The target was the alkaline proteinase inhibitor/outer membrane lipoprotein Omp19 domain-containing protein from Aquibium oceanicum.

Target sequence: MAGTQLSAPESPAAAPETAAVADPDRFELQLVGVDGECRIERGAVEASGSHDLLLDPRCAALYPALAQASTWHDRADGGVSLASASGEPVVVFAVADGLDFESIEPASPIITLKSAD

Starting minibinder: SLEDRLVEAAARYLIENASPNNVYKYMKPAGEYLRAYLERRGFGEGERRRIVRIVLRRAMMEFWAVMRELARRRAARAQ

A model of the two together, with the target as the first chain:
């Protein structure tokens, strides 16, 4: 990777040509120790500065509190909050050791988001 | 320090190439590059995971700080 932008990586791909189009970021949500996963998507930014959150109905089957979540908030600490329409946090994630996120609220069970893109 | 240099490089990469709407598409290759870089430097798996987590967290914090500042400047110019 000599000459790339990180130690100067070349842009590893062309800038995503979908940046100007509503191309949601896709993640697989899982609970550690529980079989199954579900898709979630971060949509385009809303006027409020949060993002629309689209959840596969299976998400609430895995973790019922997710039935309340409809917004995605990027946190100043680099983490993510999935919150209700009124902004009340439902799950709070911190950056894990890659593209993954791991829940800090709840601390148990541990919920993960892994990029599906 | 090595950590500081990696944070500076990762943050610059994100700020120069990404926006709030697409940052997670850039975060993944940054993390993959950091893991490979540290592996080539001879770091063990546990150390690599810890360093990558810290570096990405700090780089994302800087990215969002810059994005907030740019948004603030745009709002001020629009009034």
């Amino acid at each position: 990777m000599a000459g790339t932008q990180l130690s100067a990586p070349e842009s590893p791909a062309a800038a995503p040509e979908t940046a100007a189009v509503a191309d949601p970021d896709r993640f697989e949500l899982q609970l550690v120790g529980v079989d199954g996963e579900c898709r979630i998507e971060r949509g385009a930014v809303e006027a409020s500065g949060s993002h629309d959150l689209l959840l596969d109905p299976r998400c609430a089957a895995l973790y019922p509190a997710l039935a309340q979540a409809s917004t995605w908030h990027d946190r100043a600490d680099g983490g993510v909050s999935l919150a209700s329409a009124s902004g009340e946090p439902v799950v709070v994630f911190a950056v894990a050791d890659g593209l993954d996120f791991e829940s800090i609220e709840p601390a148990s069970p541990i919920i993960t988001l892994k990029s599906a893109d | 320090s090595l950590e500081d240099r990696l944070v500076e490089a990762a943050a610059r990469y994100l700020i120069e190439n990404a926006s709030p709407n697409n940052v997670y598409k850039y975060m993944k290759p940054a993390g993959e590059y950091l893991r490979a870089y540290l592996e080539r430097r001879g770091f063990g798996e546990g150390e690599r995971r810890r360093i990558v987590r810290i570096v990405l967290r700090r780089a994302m914090m800087e990215f969002w700080a810059v994005m907030r500042e740019l948004a603030r400047r745009r709002a001020a110019r629009a009034q």

All structures and changes in binding described here were computed, not measured.

## Design 1

When A10L/R53L was introduced, the predicted verdict for binding was severe impairment. Binder A10, in helix 1, had grazed target L6, while R53, in helix 3, had rested against target A96 and D97. No reliable bound arrangement emerged with the leucines, so neither mutation could be singled out. The starting sequence remained the working design.

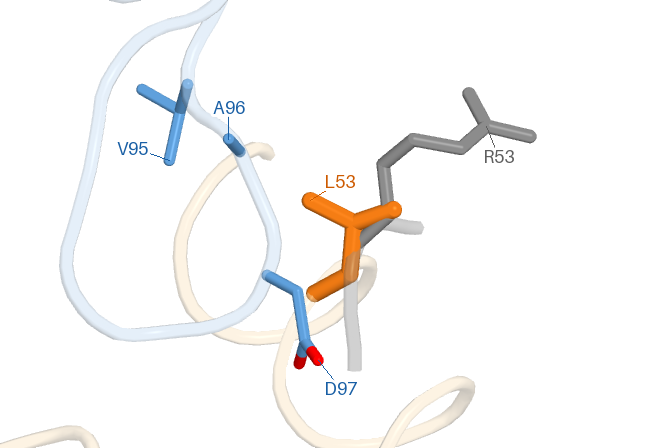
R53L beside target V95, A96 and D97, with the old side chain gray, the new one orange and target residues blue. These views use one predicted model apiece and draw its polar contacts as dashes; some don't hold up in repeat predictions, and the text doesn't count them.

## Design 2

Predicted affinity after Y26G/R57E was greatly reduced. Binder Y26, in helix 2, had lightly touched target A15, and R57, in helix 3, had brushed target D77 and V95. Glycine can destabilize a helix and glutamate might be repelled by this acidic surface, but the complex was too uncertain to test either idea. Both mutations were dropped.

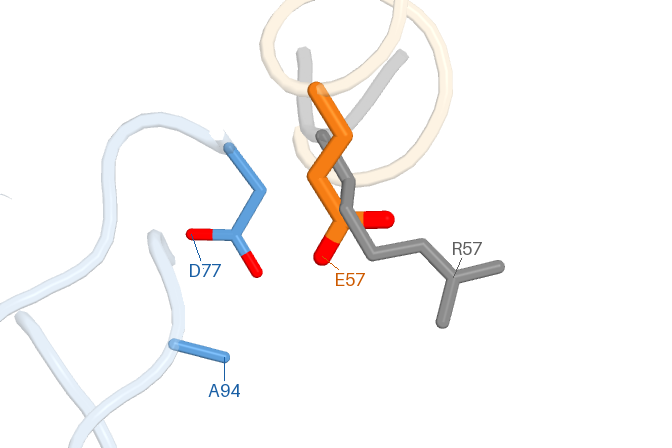
R57E near target D77 and A94.

## Design 3

The modelled interface after P29S/R57E was plausibly less stable. Binder position 29, in helix 2, traded a faint contact with target P12 for one with P16, and E57 settled against target V95. The binder shifted, and its K25 lost salt bridges to target D25 and D117. Charge reversal at 57 was again a suspect, though not tested alone, and the pair was discarded.

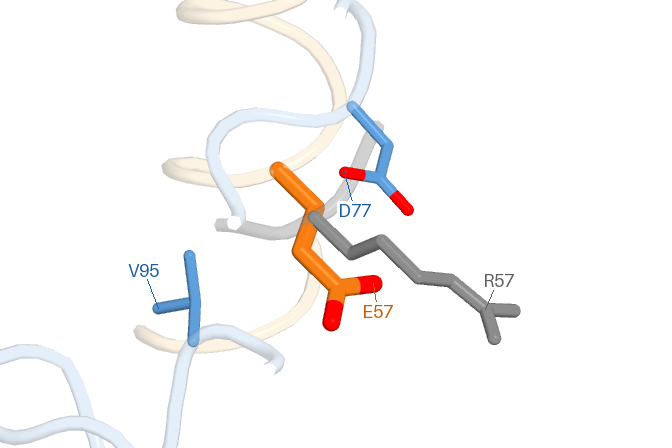
R57E near target D77 and V95.

## Design 4

Variant N21R was predicted to be affinity-enhancing. In the loop before helix 2, binder N21 had formed a backbone hydrogen bond to target R42. Arginine kept it, packed against target P24 and made a salt bridge with target D25, suggesting that a long, positive side chain suited this spot. The binder shifted, losing the bond from its P20 to target R42 but bringing its Y24 against target V80. This became the working design.

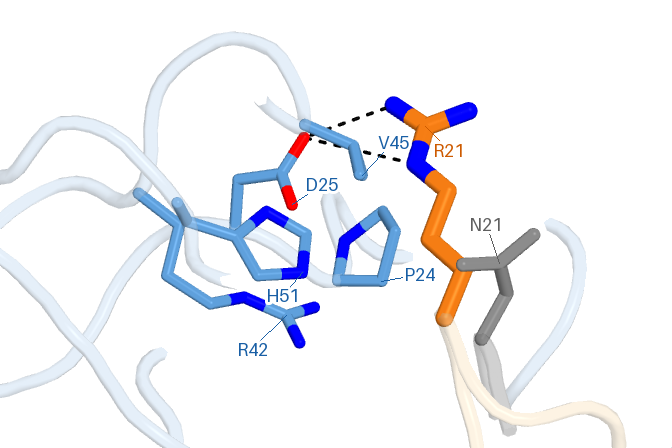
N21R with target P24, D25 and R42.

## Design 5

When P29Y/L34F was introduced, the predicted verdict was improvement. Both mutations lay in binder helix 2. P29 had only skimmed target A15, whereas tyrosine packed against it. L34 had lacked a steady partner, whereas phenylalanine reached target P9 and P12. Aromatic rings pack well against prolines, and replacing a helical proline may also have helped. The contributions could not be separated, and both were carried forward.

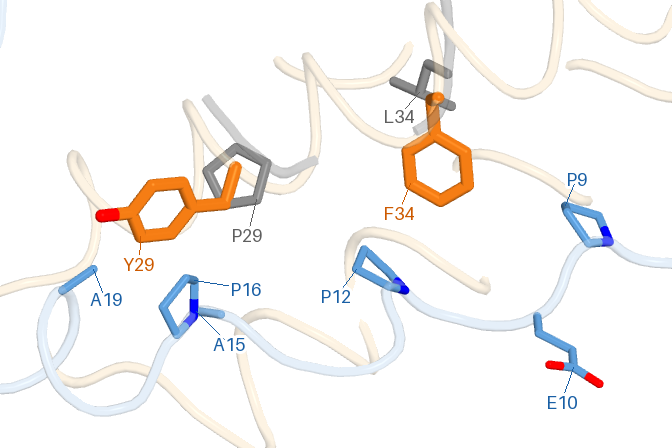
P29Y/L34F beside target P9, P12 and A15.

## Design 6

Predicted affinity after L14F was essentially unchanged. Neither side chain at this helix 1 position contacted the target consistently, so the added ring apparently had nothing to bind. Small rearrangements elsewhere brought no net benefit, and the working design kept L14.

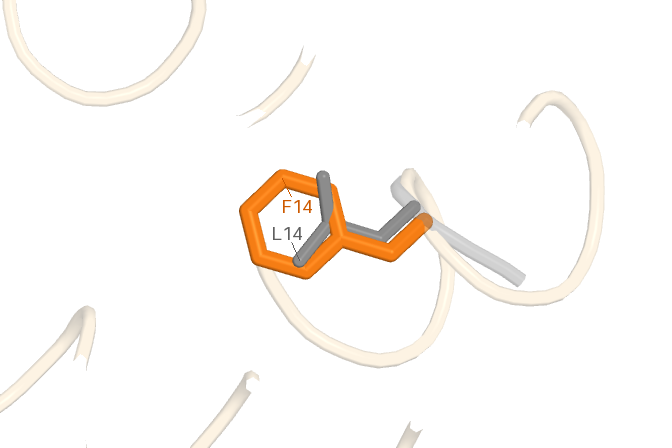
L14F, with no target residue close enough to be drawn.

## Design 7

The modelled interface after K25H was plausibly as stable as before. Binder K25, in helix 2, had lain against target P24 and S115 and hydrogen-bonded to the backbone of A116. Histidine lost that bond but extended the packing to target A19 and A22, perhaps an even trade. It was not adopted.

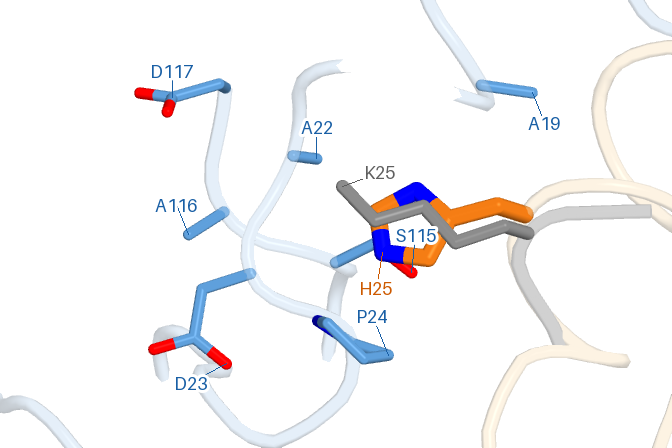
K25H among target A19, A22, P24, S115 and A116.

## Design 8

Variant Y26W/R53V was predicted to be affinity-preserving. The binder's ring at 26 moved from target A15 to P16 and A19, while V53 covered target A96 and D97 as arginine had. A positive charge at 53 thus seemed dispensable, at least alongside W26. The working design stayed as it was.

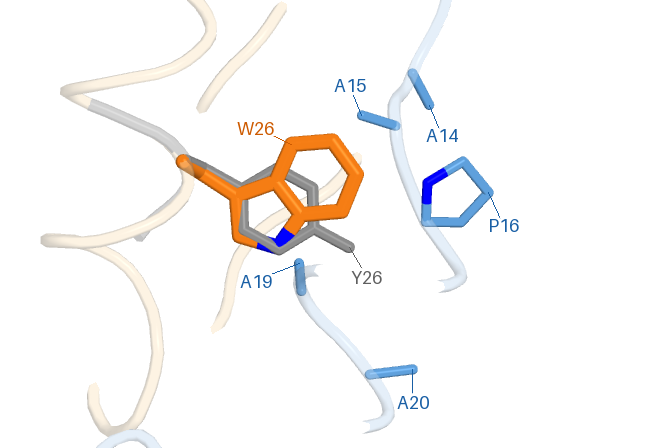
Y26W near target A15, P16 and A19.

## Design 9

When the reversion R21N was introduced, the predicted verdict was severe impairment. Asparagine kept the backbone bond to target R42 but gave up the packing on P24 and the salt bridge with D25. Binder P20 regained its bond to target R42, while binder K25 lost its hold on target S115 and A116. This supported a central role for the arginine side chain, which was retained.

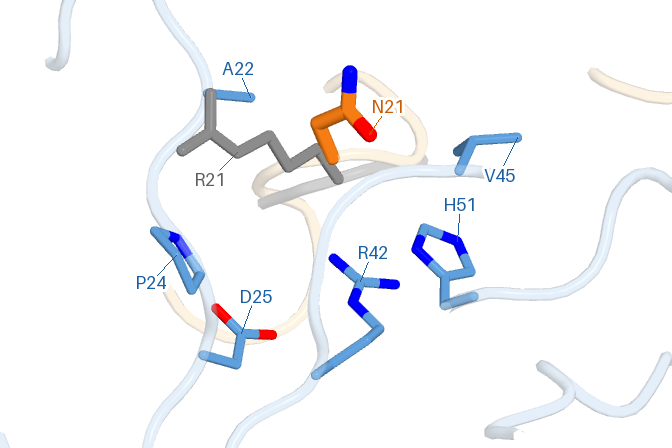
R21N with target P24, D25 and R42.

## Design 10

Predicted affinity after R57Q/W64F was reduced. In binder helix 3, Q57 still packed against target V95 but lacked arginine's hydrogen bond to its backbone. F64 stayed against target D74, as tryptophan had, although binder Y24 lost its packing there. Either smaller side chain might have loosened the fit, and neither was kept.

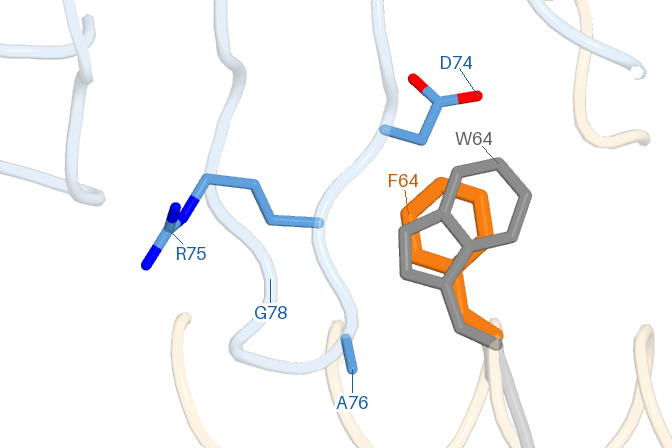
W64F beside target D74, R75, A76 and G78.

## Design 11

The modelled interface after L6I was plausibly about as stable as before. Binder L6, in helix 1, had leaned on target P9, while isoleucine made no lasting contact. That contact evidently contributed little, but with nothing gained, leucine stayed.

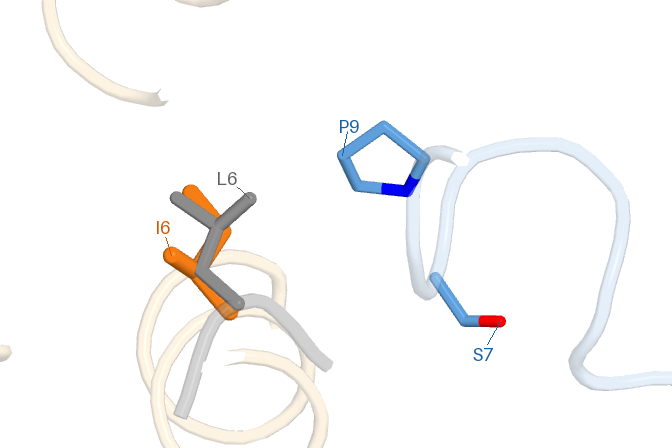
L6I near target S7 and P9.

## Design 12

Variant Y24F was predicted to be strongly affinity-lowering. Binder Y24, in helix 2, had nestled among target F27, W72, V80 and F101 and hydrogen-bonded to D74. Phenylalanine preserved the hydrophobic packing but lost both the bond and the contact with target D74. Since only a hydroxyl was removed, its pairing with the carboxylate was probably a key anchor. Tyrosine was retained.

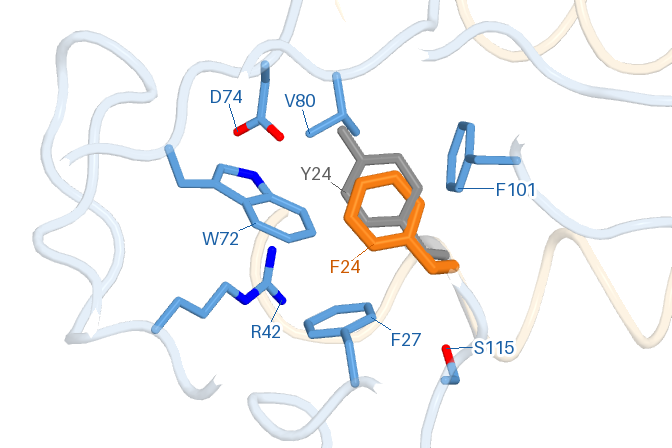
Y24F among target F27, W72, D74, V80 and F101.

## Design 13

When L56I was introduced, the predicted verdict was improvement. Binder L56, in helix 3, had packed against target V95, and isoleucine reached G98 as well. Branching nearer the backbone may have fitted the flat surface left by glycine. Binder R41 also gained contact with target L6. This variant became the working design.

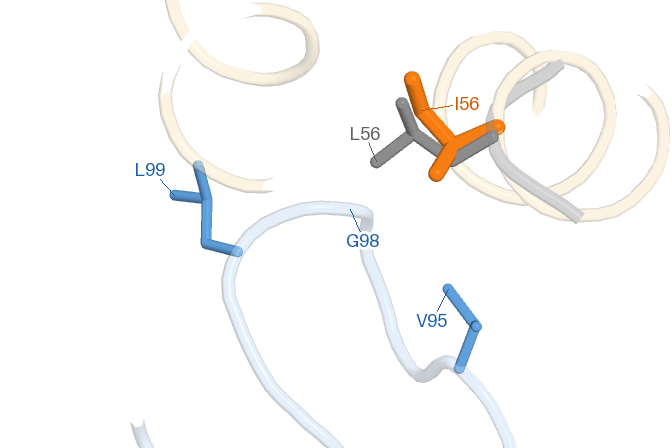
L56I beside target V95, G98 and L99.

## Design 14

Predicted affinity after Y13W was about the same. Binder Y13, in helix 1, had rested on target P12. Tryptophan added packing on target S11 and a hydrogen bond to the backbone of P12. Why these contacts brought no benefit was unclear, and the mutation was left out.

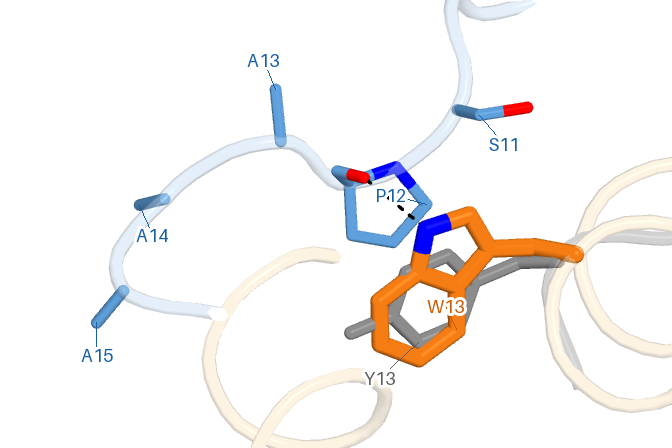
Y13W beside target S11 and P12.

## Design 15

The modelled interface after K25L was plausibly just as stable. Leucine exchanged the lysine's contacts with target S115 and A116 for nonpolar packing on A22 and P24. As with histidine, the binder appeared able to do without the charge and backbone bond here. The working design kept K25.

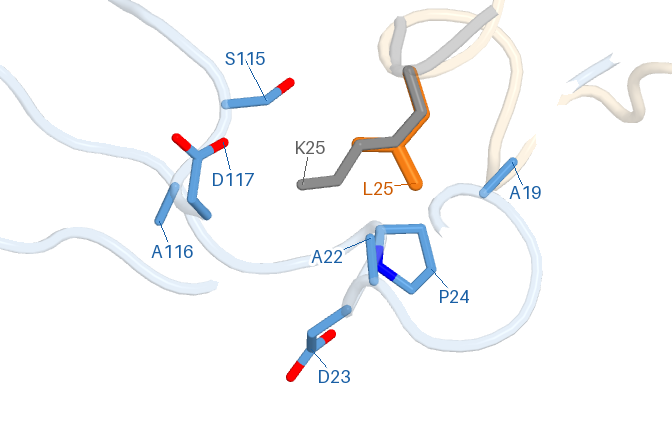
K25L among target A22, P24, S115 and A116.

## Design 16

Variant R53Y was predicted to be strongly affinity-lowering. Binder R53 had packed on target A96, and tyrosine spread over V95 and D97 too. Farther away, however, binder Y37 lost its bond to the backbone of target S7, and binder R41 left target L6. Because valine had been tolerated in design 8, ring bulk was a likelier cause than lost charge. The mutation was rejected.

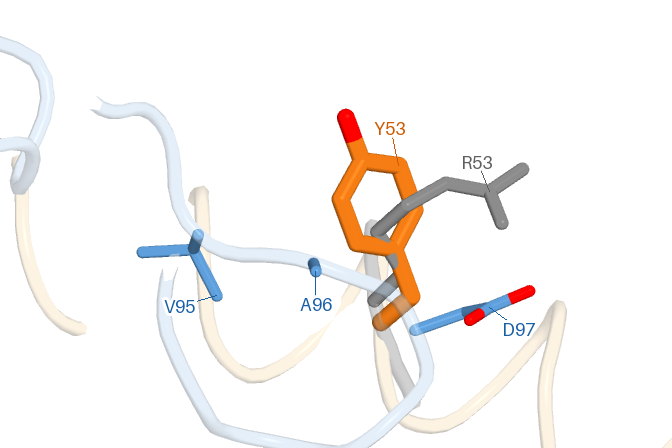
R53Y against target V95, A96 and D97.

## Design 17

When K25T was introduced, the predicted verdict was no appreciable change. Threonine lost the bond to target A116 and only brushed A19, A22, P24 and S115. Even this sparse contact sufficed, suggesting that binder position 25 was permissive rather than dependent on replacement packing. Lysine again stayed.

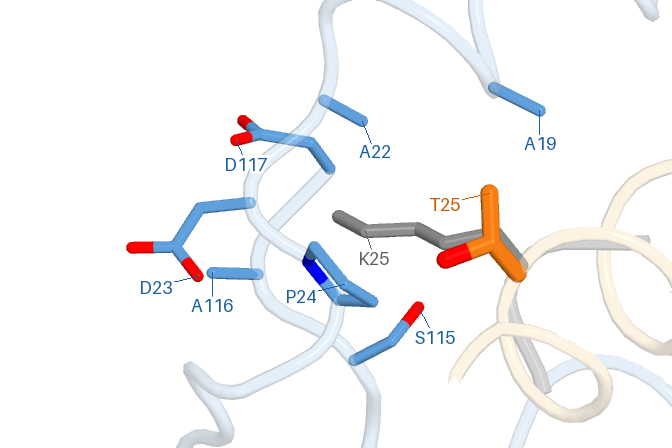
K25T near target A19, A22, P24 and S115.

## Design 18

Predicted affinity after F34W/I56N was greatly reduced. Binder W34 packed on target P12 as phenylalanine had, but N56 lost target G98 and scarcely reached V95. A polar amide on this nonpolar patch was a plausible cause. Tryptophan could also have contributed, since binder L2 and R41 both lost contact with target L6. Neither mutation was carried forward.

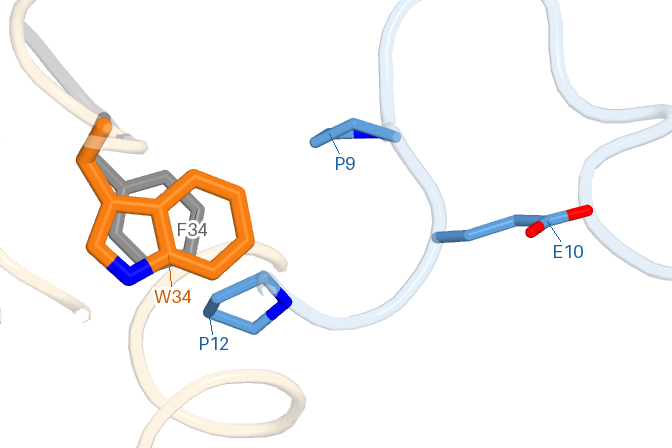
F34W near target P9, E10 and P12.

## Design 19

The modelled interface after K28D was plausibly less stable. Binder K28, in helix 2, had packed against target L99, whereas the shorter aspartate only grazed L99 and S115. It probably lost nonpolar contact while placing negative charge near target D117. Lysine was retained.

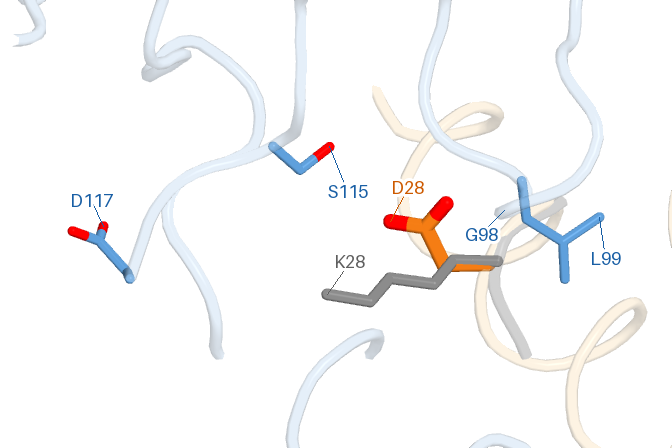
K28D near target L99, S115 and D117.

## What the predictions favored

The best design overall was design 13, carrying N21R/P29Y/L34F/L56I. It was predicted to bind far better than the starting minibinder, and its interface was modelled with confidence.

Final sequence: SLEDRLVEAAARYLIENASPRNVYKYMKYAGEYFRAYLERRGFGEGERRRIVRIVIRRAMMEFWAVMRELARRRAARAQ

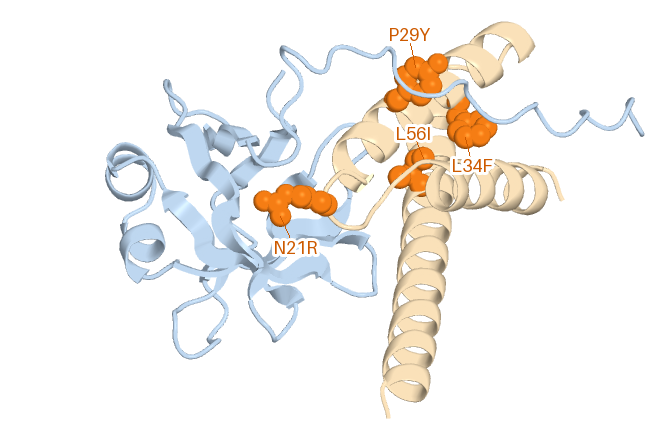
The final complex, with the target pale blue, the binder pale orange and side chains that differ from the start as orange spheres.

The predictions most clearly favored two binder anchors: arginine at 21, paired with target D25, and tyrosine at 24, with its ring among hydrophobic target residues and its hydroxyl on D74. They also favored isoleucine at 56 against target V95 and G98, and aromatic rings at 29 and 34, tested together, along the target's proline-rich N-terminal stretch. A long side chain at 28 suited target L99. Binder R57 and W64 appeared worth keeping, although they were changed only in paired mutations.

Binder positions 6, 13, 14 and 25 accepted the substitutions tried without predicted gain. The predictions disfavored reverting 21 to asparagine, removing the hydroxyl at 24, tyrosine at 53 and aspartate at 28. Less certainly, they argued against glutamate at 57 and a polar residue at 56. Extra contacts alone did not ensure better predicted binding, which seemed to depend on matching charge, hydrogen bonding and shape to each patch of the target.